# An antibody Fv against chorismate mutase

The starting design is an antibody Fv that sits with VL against a helical face of chorismate mutase and much of VH against the target's C-terminal tail.

Target: MVLRLYGIRGATTVKENESQEILKETGRLLETIMQENRLLEENVVSIIFTTTPDLNAEFPAKAARQLGLNNTPLLGTVEADVPHGLPKCIRILIHAYLETGSEIKHVYLNEAVNLRPDMVQKTLSW

Starting design: VH: QVQLQESGPGLVKPSETLSLTCTVSGFSVSDYNSHWVRQAPGKGLEWLGVIDRKGKTNYNTPFTSRLTISVDTSKNQFSLKLSSVTAADTAVYYCAREDDNAFDHWGQGTLVTVSS VL: EIVLTQSPDFQSVTPKEKVTITCRASQSLLFGFHWYQQKPDQSPKLLIKHIDDLESGIPSRFSGSGSGTDFTLTINSLEAEDAATYYCQQSFKKPTTFGQGTKLEIK

The predicted pose of the binder on its target:
């Protein structure tokens, strides 16, 4: 088995700049990415969270700890303030080792589906 | 139009196997997670188990030794087998489709009575 | 497993009134909390997913709220057709579980 490093992306939006809304939607997005790509925490190198500047009520990375990702390096940052960009947007980038040739599944939820309509996720794997 | 329909015998003898089939239309079983839920007369909803779109199963703890869920993608169906039934297994049985972590479409339900 | 406890078990209500049903989880939920409506002799129908996301085709008088362990379904102006049993569900952790149900009847 040969492992390679892959980048896995996702994005979502929140309804309001509120701590519980940010945590809920970040948690949904992160869990979906992990399940769709069959990621185990031991294979994850790092997770980067970005928010648009209109989201400052909570750290999205806190949702990862609430999901039990206690040993994974997490970094939060803000996106450039681009006026025509999608507002109230949270993005996730995961770097993880997976078996070479794995099909990577990027995840877009809520209003972020408009960024990549070809990648709309319908269900979670069990 | 998304539809799910349960079918199977409405009467099953104790100690035998309850067998039901859910036939779906308007979507492919291979694109969604497929669930079985039951409801004893006058009681609440009880989740039985799932077969996901990749064919992996997960069963509620009380049923792990008696329950089998399977899928037939060529017929667009998934099925339930519950072995060694007793009167406690008398219930309305529902099949349901999961989308976005929730059960967005349900079958009409079929009553299965366990009686001699 | 996560136990969901609904309150009240039963409520007799007058049309046009505001109705609140609560559901308490035995563990904190980040997401994966849903509400269903079941009318007599019918299968359950999804009303609200992920705490507050109203399902397509559901009247706007229904709303959901809550966080952590405490969740609420609100019907802002009850109509006669809303007489039903309401169930909460969590799909945050396996196995997915349902609350015991809250039955609403019209006075």
């Amino acid at each position: 088995m040969v492992l390679r490093l892959y980048g896995i992306r996702g994005a979502t939006t929140v309804k309001e700049n509120e701590s519980q809304e940010i945590l809920k939607e970040t948690g949904r997005l992160l869990e979906t990415i992990m399940q769709e790509n069959r990621l185990l925490e031991e294979n994850v190198v790092s997770i980067i969270f970005t928010t648009t500047p209109d989201l400052n009520a909570e750290f999205p990375a806190k949702a990862a700890r609430q999901l039990g990702l206690n040993n994974t390096p997490l970094l939060g940052t803000v996106e450039a303030d681009v006026p025509h960009g999608l507002p109230k947007c949270i993005r996730i980038l995961i770097h993880a080792y997976l078996e070479t040739g794995s099909e990577i599944k990027h995840v877009y939820l809520n209003e972020a589906v408009n960024l990549r309509p070809d990648m709309v996720q319908k269900t979670l794997s069990w | 139009q998304v539809q799910l329909q349960e079918s199977g015998p409405g009467l099953v003898k104790p100690s035998e196997t309850l067998s039901l089939t859910c036939t779906v239309s308007g979507f492919s079983v291979s694109d969604y997670n497929s669930h079985w839920v039951r409801q004893a007369p006058g009681k609440g909803l009880e989740w039985l188990g799932v077969i996901d779109r990749k064919g992996k199963t997960n069963y509620n703890t009380p049923f792990t030794s008696r329950l089998t869920i399977s899928v037939d993608t060529s017929k667009n169906q998934f099925s339930l087998k519950l072995s060694s039934v007793t009167a406690a297994d008398t219930a309305v049985y529902y099949c349901a489709r999961e989308d976005d972590n929730a059960f967005d479409h349900w079958g009409q339900g079929t009553l299965v009575t366990v009686s001699s | 497993e996560i136990v969901l406890t609904q309150s009240p078990d039963f409520q007799s209500v007058t049309p046009k009134e505001k109705v609140t049903i609560t559901c308490r989880a035995s563990q904190s939920l980040l997401f994966g909390f849903h509400w269903y409506q079941q009318k007599p002799d019918q299968s359950p129908k999804l009303l609200i997913k992920h705490i507050d996301d109203l399902e397509s085709g559901i009247p706007s008088r229904f709303s959901g709220s809550g966080s952590g362990t405490d969740f609420t379904l609100t019907i802002n102006s009850l109509e006669a057709e809303d007489a039903a049993t309401y169930y909460c569900q969590q799909s945050f952790k396996k196995p997915t579980t349902f609350g015991q149900g809250t039955k609403l009847e019209i006075k």

Numbering runs sequentially along each chain, without an antibody numbering scheme. All structures and binding effects here are computed, and experiments would be needed to confirm them.

VL L30 and F31 rest on a helical patch that includes target G27 and L67. Nearby, VL D52 and D53 pair with target lysines, while VH D100 and R53 form salt bridges with target R28 and E36, respectively. Both chains surround target W126 at the tip of the tail.

Each candidate is made from, and compared with, the best design so far, called the baseline.

## The target's tail

The first candidate carries VL K94L, replacing a CDR-L3 lysine that lies against target W126. Computed binding holds about level, and the mutation is not kept. The leucine finds no lasting partner, the Fv shifts, and VH N33, H35 and W47 lose their tail contacts, which suggests that these contribute little.

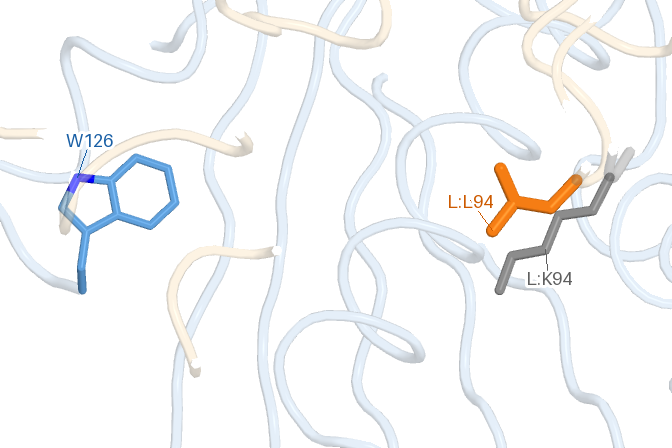
VL K94L beside target W126, with the old side chain gray, the new one orange and target residues blue. Only one of the repeated predictions is pictured each time, with dashes for its possible hydrogen bonds; some don't hold up in repeat predictions, and the text doesn't count them.

VH D99Y changes a CDR-H3 aspartate that only grazes target K122 and T123. Computed binding goes down sharply, and the Fv can no longer be placed reliably. Such light contacts do not explain the loss; perhaps the aspartate supports the loop's shape.

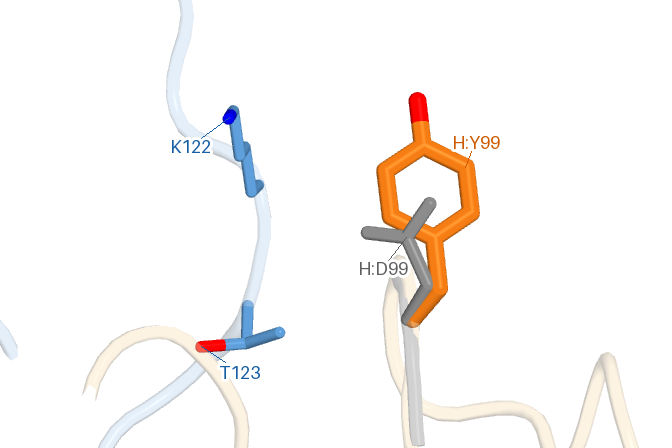
VH D99Y laid onto the baseline pose, with target K122 and T123.

## The helical face and its charged rim

The next candidate combines VH D100E with VL F31E. The CDR-H3 aspartate pairs with target R28, and the CDR-L1 phenylalanine covers target G27, R28, E31 and L67. Computed binding goes down a long way, with no dependable pose. Putting a carboxylate in place of a ring near target E31 is plausibly costly, though the longer VH side chain could also be responsible.

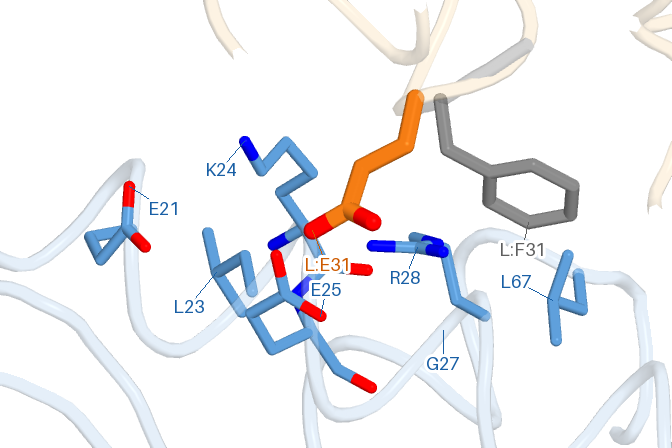
VL F31E overlaid on the baseline pose, with target residues including G27, R28 and L67.

VH R53K comes together with VL L30E. The CDR-H2 arginine bridges to target E36 and hydrogen-bonds to T123, while the CDR-L1 leucine nestles among target L23, K24, G27, A63, Q66 and L67. With this pair, computed binding goes down. In a shifted pose, the lysine keeps only the E36 bridge, the glutamate touches only Q66, and VL K49 approaches the like-charged target R28. A charge probably suits the leucine's largely nonpolar site poorly, but the two effects cannot be separated.

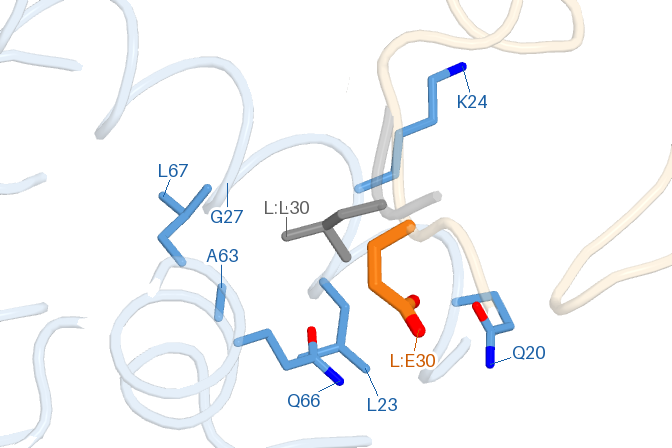
VL L30E among target residues including L23, A63, Q66 and L67.

VL L30I gives the same site an isomer of leucine that branches nearer the backbone. Computed binding goes up, and this candidate becomes the baseline. The isoleucine touches only target L23, A63 and Q66, and VH N33, H35 and W47 release the tail. A shorter list of contacts does not explain the gain, although the more constrained side chain may fit better.

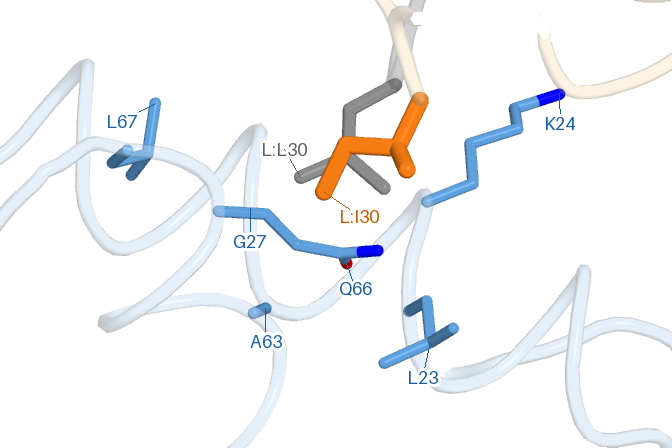
VL L30I with target L23, K24, G27, A63, Q66 and L67.

In CDR-L2, VL H50V replaces a histidine that leans on and hydrogen-bonds to target R28, while its backbone bonds to target K24. Computed binding goes down steeply. The valine merely touches K24, the pose moves, and VL D53 loses a salt bridge it makes to that lysine in the baseline. Valine likely cannot stand in for a flat, polar ring against arginine.

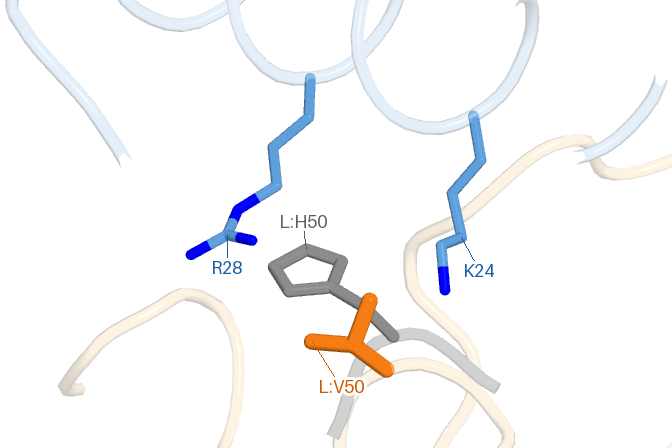
VL H50V beside target K24 and R28.

VL F31Y adds a hydroxyl to the ring lying over target G27, R28, E31 and L67. Here computed binding goes down. The tyrosine keeps those neighbors and adds target K24 as the Fv shifts, so the contacts offer no clear cause. The site may prefer an entirely nonpolar ring.

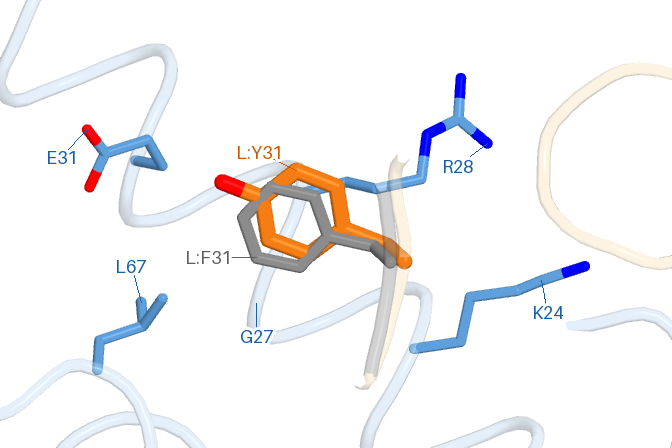
VL F31Y with target K24, G27, R28, E31 and L67.

Another candidate pairs VH G26Y with VL I30Y. The CDR-H1 glycine has no stable target contact, whereas the isoleucine meets target L23, A63 and Q66. Computed binding goes down heavily, and no convincing pose emerges. Tyrosine may be too large for the VL site, or the VH loop may need glycine's flexibility.

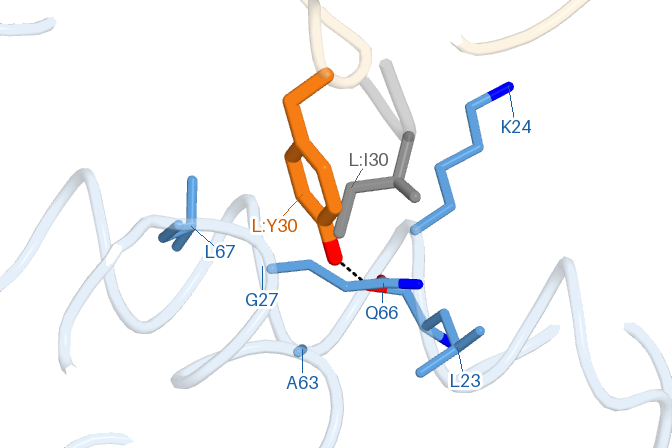
VL I30Y with target residues including L23, A63 and Q66.

## Around target K15, K24 and R28

VL D52R reverses the charge of a CDR-L2 aspartate that bridges to target K15 and K24 and lies near target E21. Computed binding goes down greatly, leaving the Fv without a reliable placement. Losing the pairing with the lysines probably outweighs any attraction to E21.

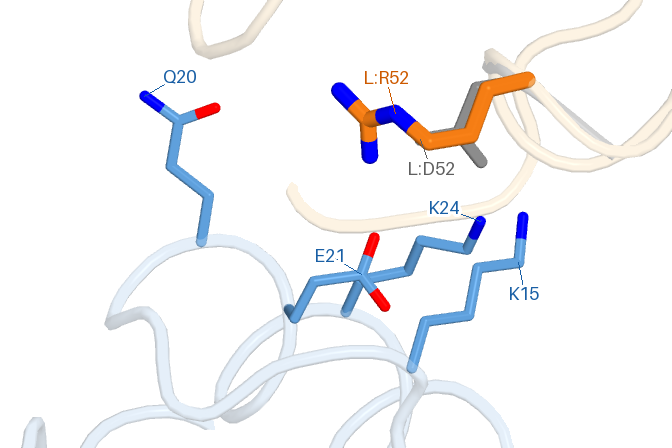
VL D52R laid onto the baseline pose, with target K15, Q20, E21 and K24.

Next door, VL D53E lengthens an aspartate that, in this baseline, pairs with target K15, K24 and R28 and sits near E25. Computed binding goes down. The pose shifts and the K15 bridge disappears, while the other charged neighbors remain. Since the charge is unchanged, reach appears to matter here.

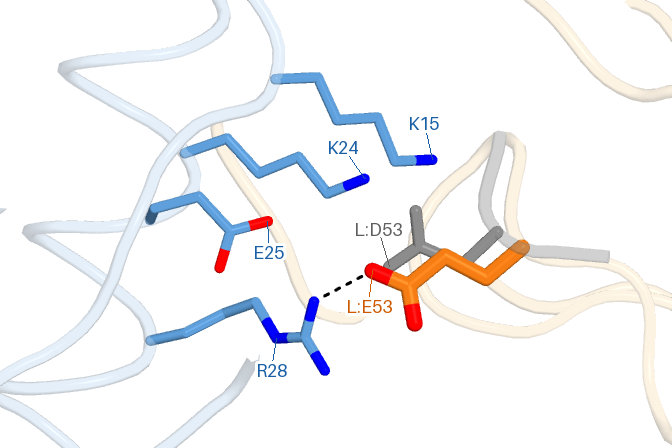
VL D53E among target K15, K24, E25 and R28.

VL I30L and VL D52W together restore the starting leucine beside target L23, A63 and Q66 and replace the aspartate facing target K15 and K24. Computed binding goes down by a wide margin, and the pose is unresolved. Leucine has already ranked below isoleucine, but it allows a defined complex, so the bulky, uncharged tryptophan probably accounts for much of the loss.

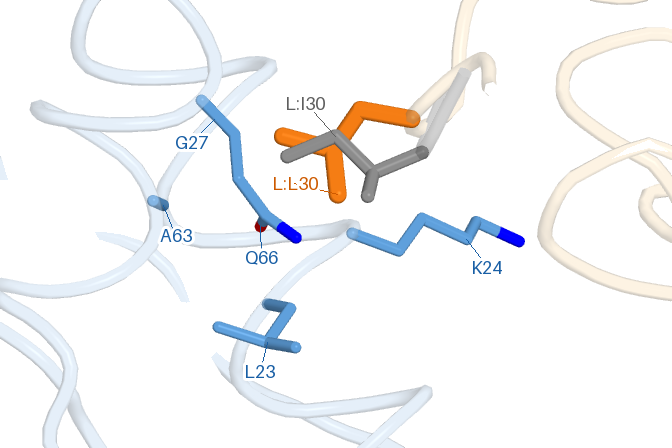
VL I30L overlaid on the baseline pose, with target L23, K24, G27, A63 and Q66.

VH D100Y exchanges the CDR-H3 partner of target R28 for an aromatic residue. Computed binding goes down sharply. The tyrosine lies against target L109 instead, and VL I30 loses touch with target L23. The new packing apparently cannot make up for the salt bridge.

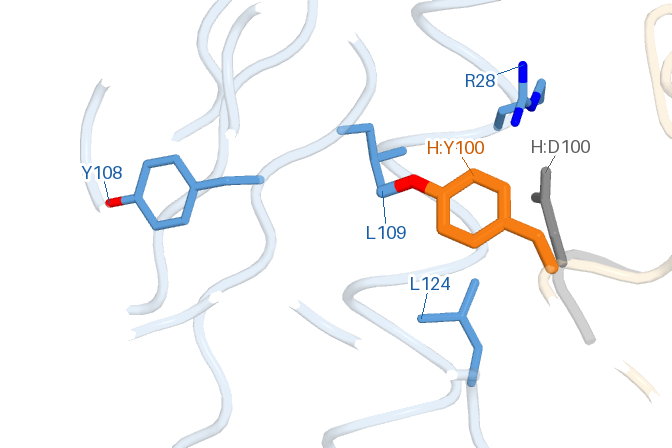
VH D100Y with target R28, Y108, L109 and L124.

VL D52L replaces the aspartate bridging target K15 and K24 with a nonpolar side chain of similar shape. Computed binding goes far down, with no trustworthy pose. This points to the missing carboxylate more than to bulk.

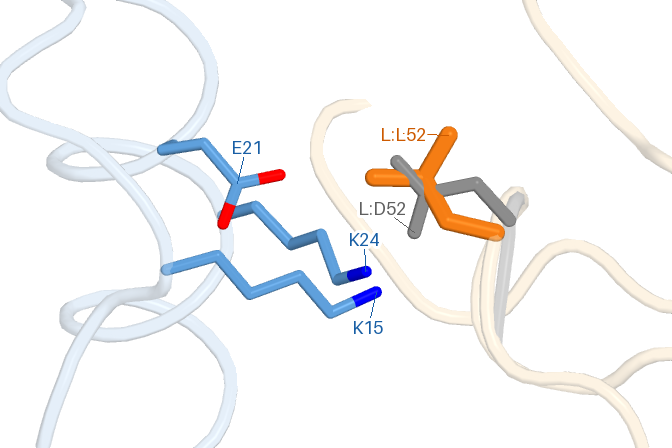
VL D52L laid onto the baseline pose, beside target K15, E21 and K24.

VL D52S offers the same target lysines a small, polar side chain. Computed binding goes down steeply, and the Fv has no settled position. Arginine, tryptophan, leucine and serine differ widely, but all lack the negative charge that this position seems to need.

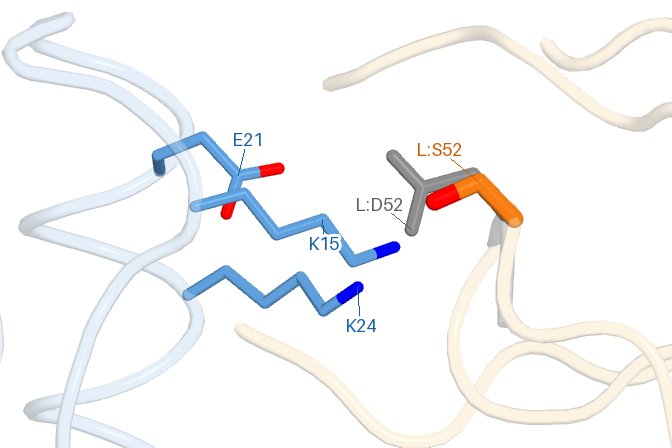
VL D52S superimposed on the baseline pose, beside target K15, E21 and K24.

## Around target T32 and R38

VH K54D and VH N101Y are made together on the baseline, which still carries only VL L30I. The CDR-H2 lysine rests against target R38 and near K105, both positive like itself, and the CDR-H3 asparagine now has no persistent target contact. Computed binding goes up, and both mutations are kept.

The aspartate forms a salt bridge with target R38. The tyrosine lies against target E31 and hydrogen-bonds to the side chain and backbone of T32. As the pose adjusts, VL H50 settles against target K24 and the backbone of VL G66 bonds to target Q20. Turning repulsion into attraction and reaching unused surface could both help, but neither mutation is tested alone.

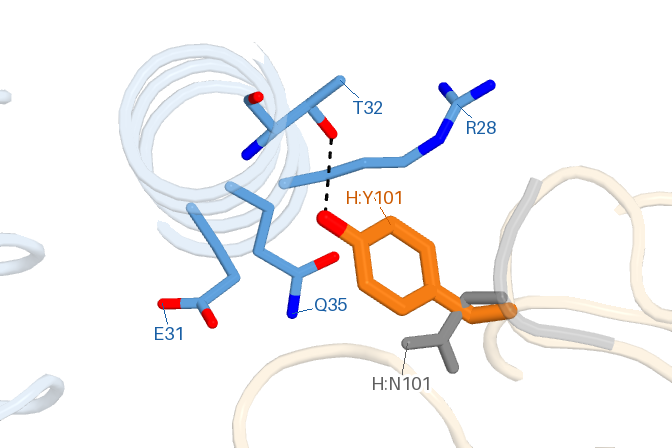
VH N101Y with target R28, E31, T32 and Q35.

## The whole interface

The best design overall carries VL L30I, VH K54D and VH N101Y. Its computed binding is far above that of the start, and its interface is confidently predicted.

Final design: VH: QVQLQESGPGLVKPSETLSLTCTVSGFSVSDYNSHWVRQAPGKGLEWLGVIDRDGKTNYNTPFTSRLTISVDTSKNQFSLKLSSVTAADTAVYYCAREDDYAFDHWGQGTLVTVSS VL: EIVLTQSPDFQSVTPKEKVTITCRASQSLIFGFHWYQQKPDQSPKLLIKHIDDLESGIPSRFSGSGSGTDFTLTINSLEAEDAATYYCQQSFKKPTTFGQGTKLEIK

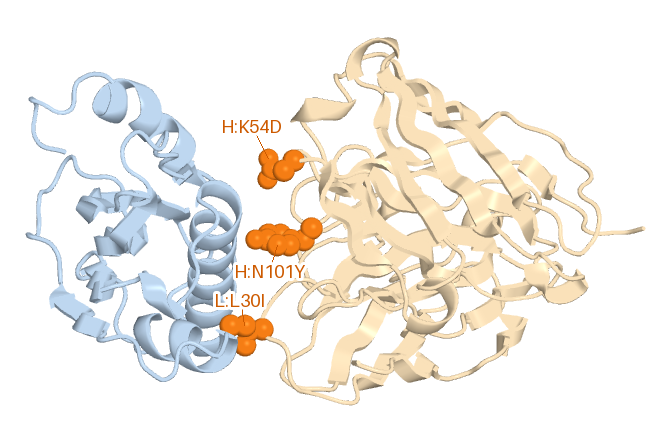
The final complex, with the target pale blue, the binder pale orange and side chains that differ from the start as orange spheres.

The predictions favor a binder that holds the target's helical face and the basic residues around it, while contacts with the tail appear dispensable. On the patch around target L23, G27 and L67, they favor nonpolar side chains: isoleucine at VL 30 and phenylalanine at VL 31. Around it, they favor aspartates at VL 52 and 53 for target K15 and K24, and an aspartate at VH 100 and a histidine at VL 50 for target R28. VH R53 pairs with target E36, and VH D54 and Y101, favored as a pair, reach target R38 and T32.

The changes to avoid, by the same predictions, are removing the charge at VL 52 or VH 100, lengthening VL D53, trading VL H50 for valine, adding polarity at VL 31 and placing tyrosine at VH 99. Charge or extra bulk at VL 30 also looks unfavorable, though that evidence comes only from paired mutations.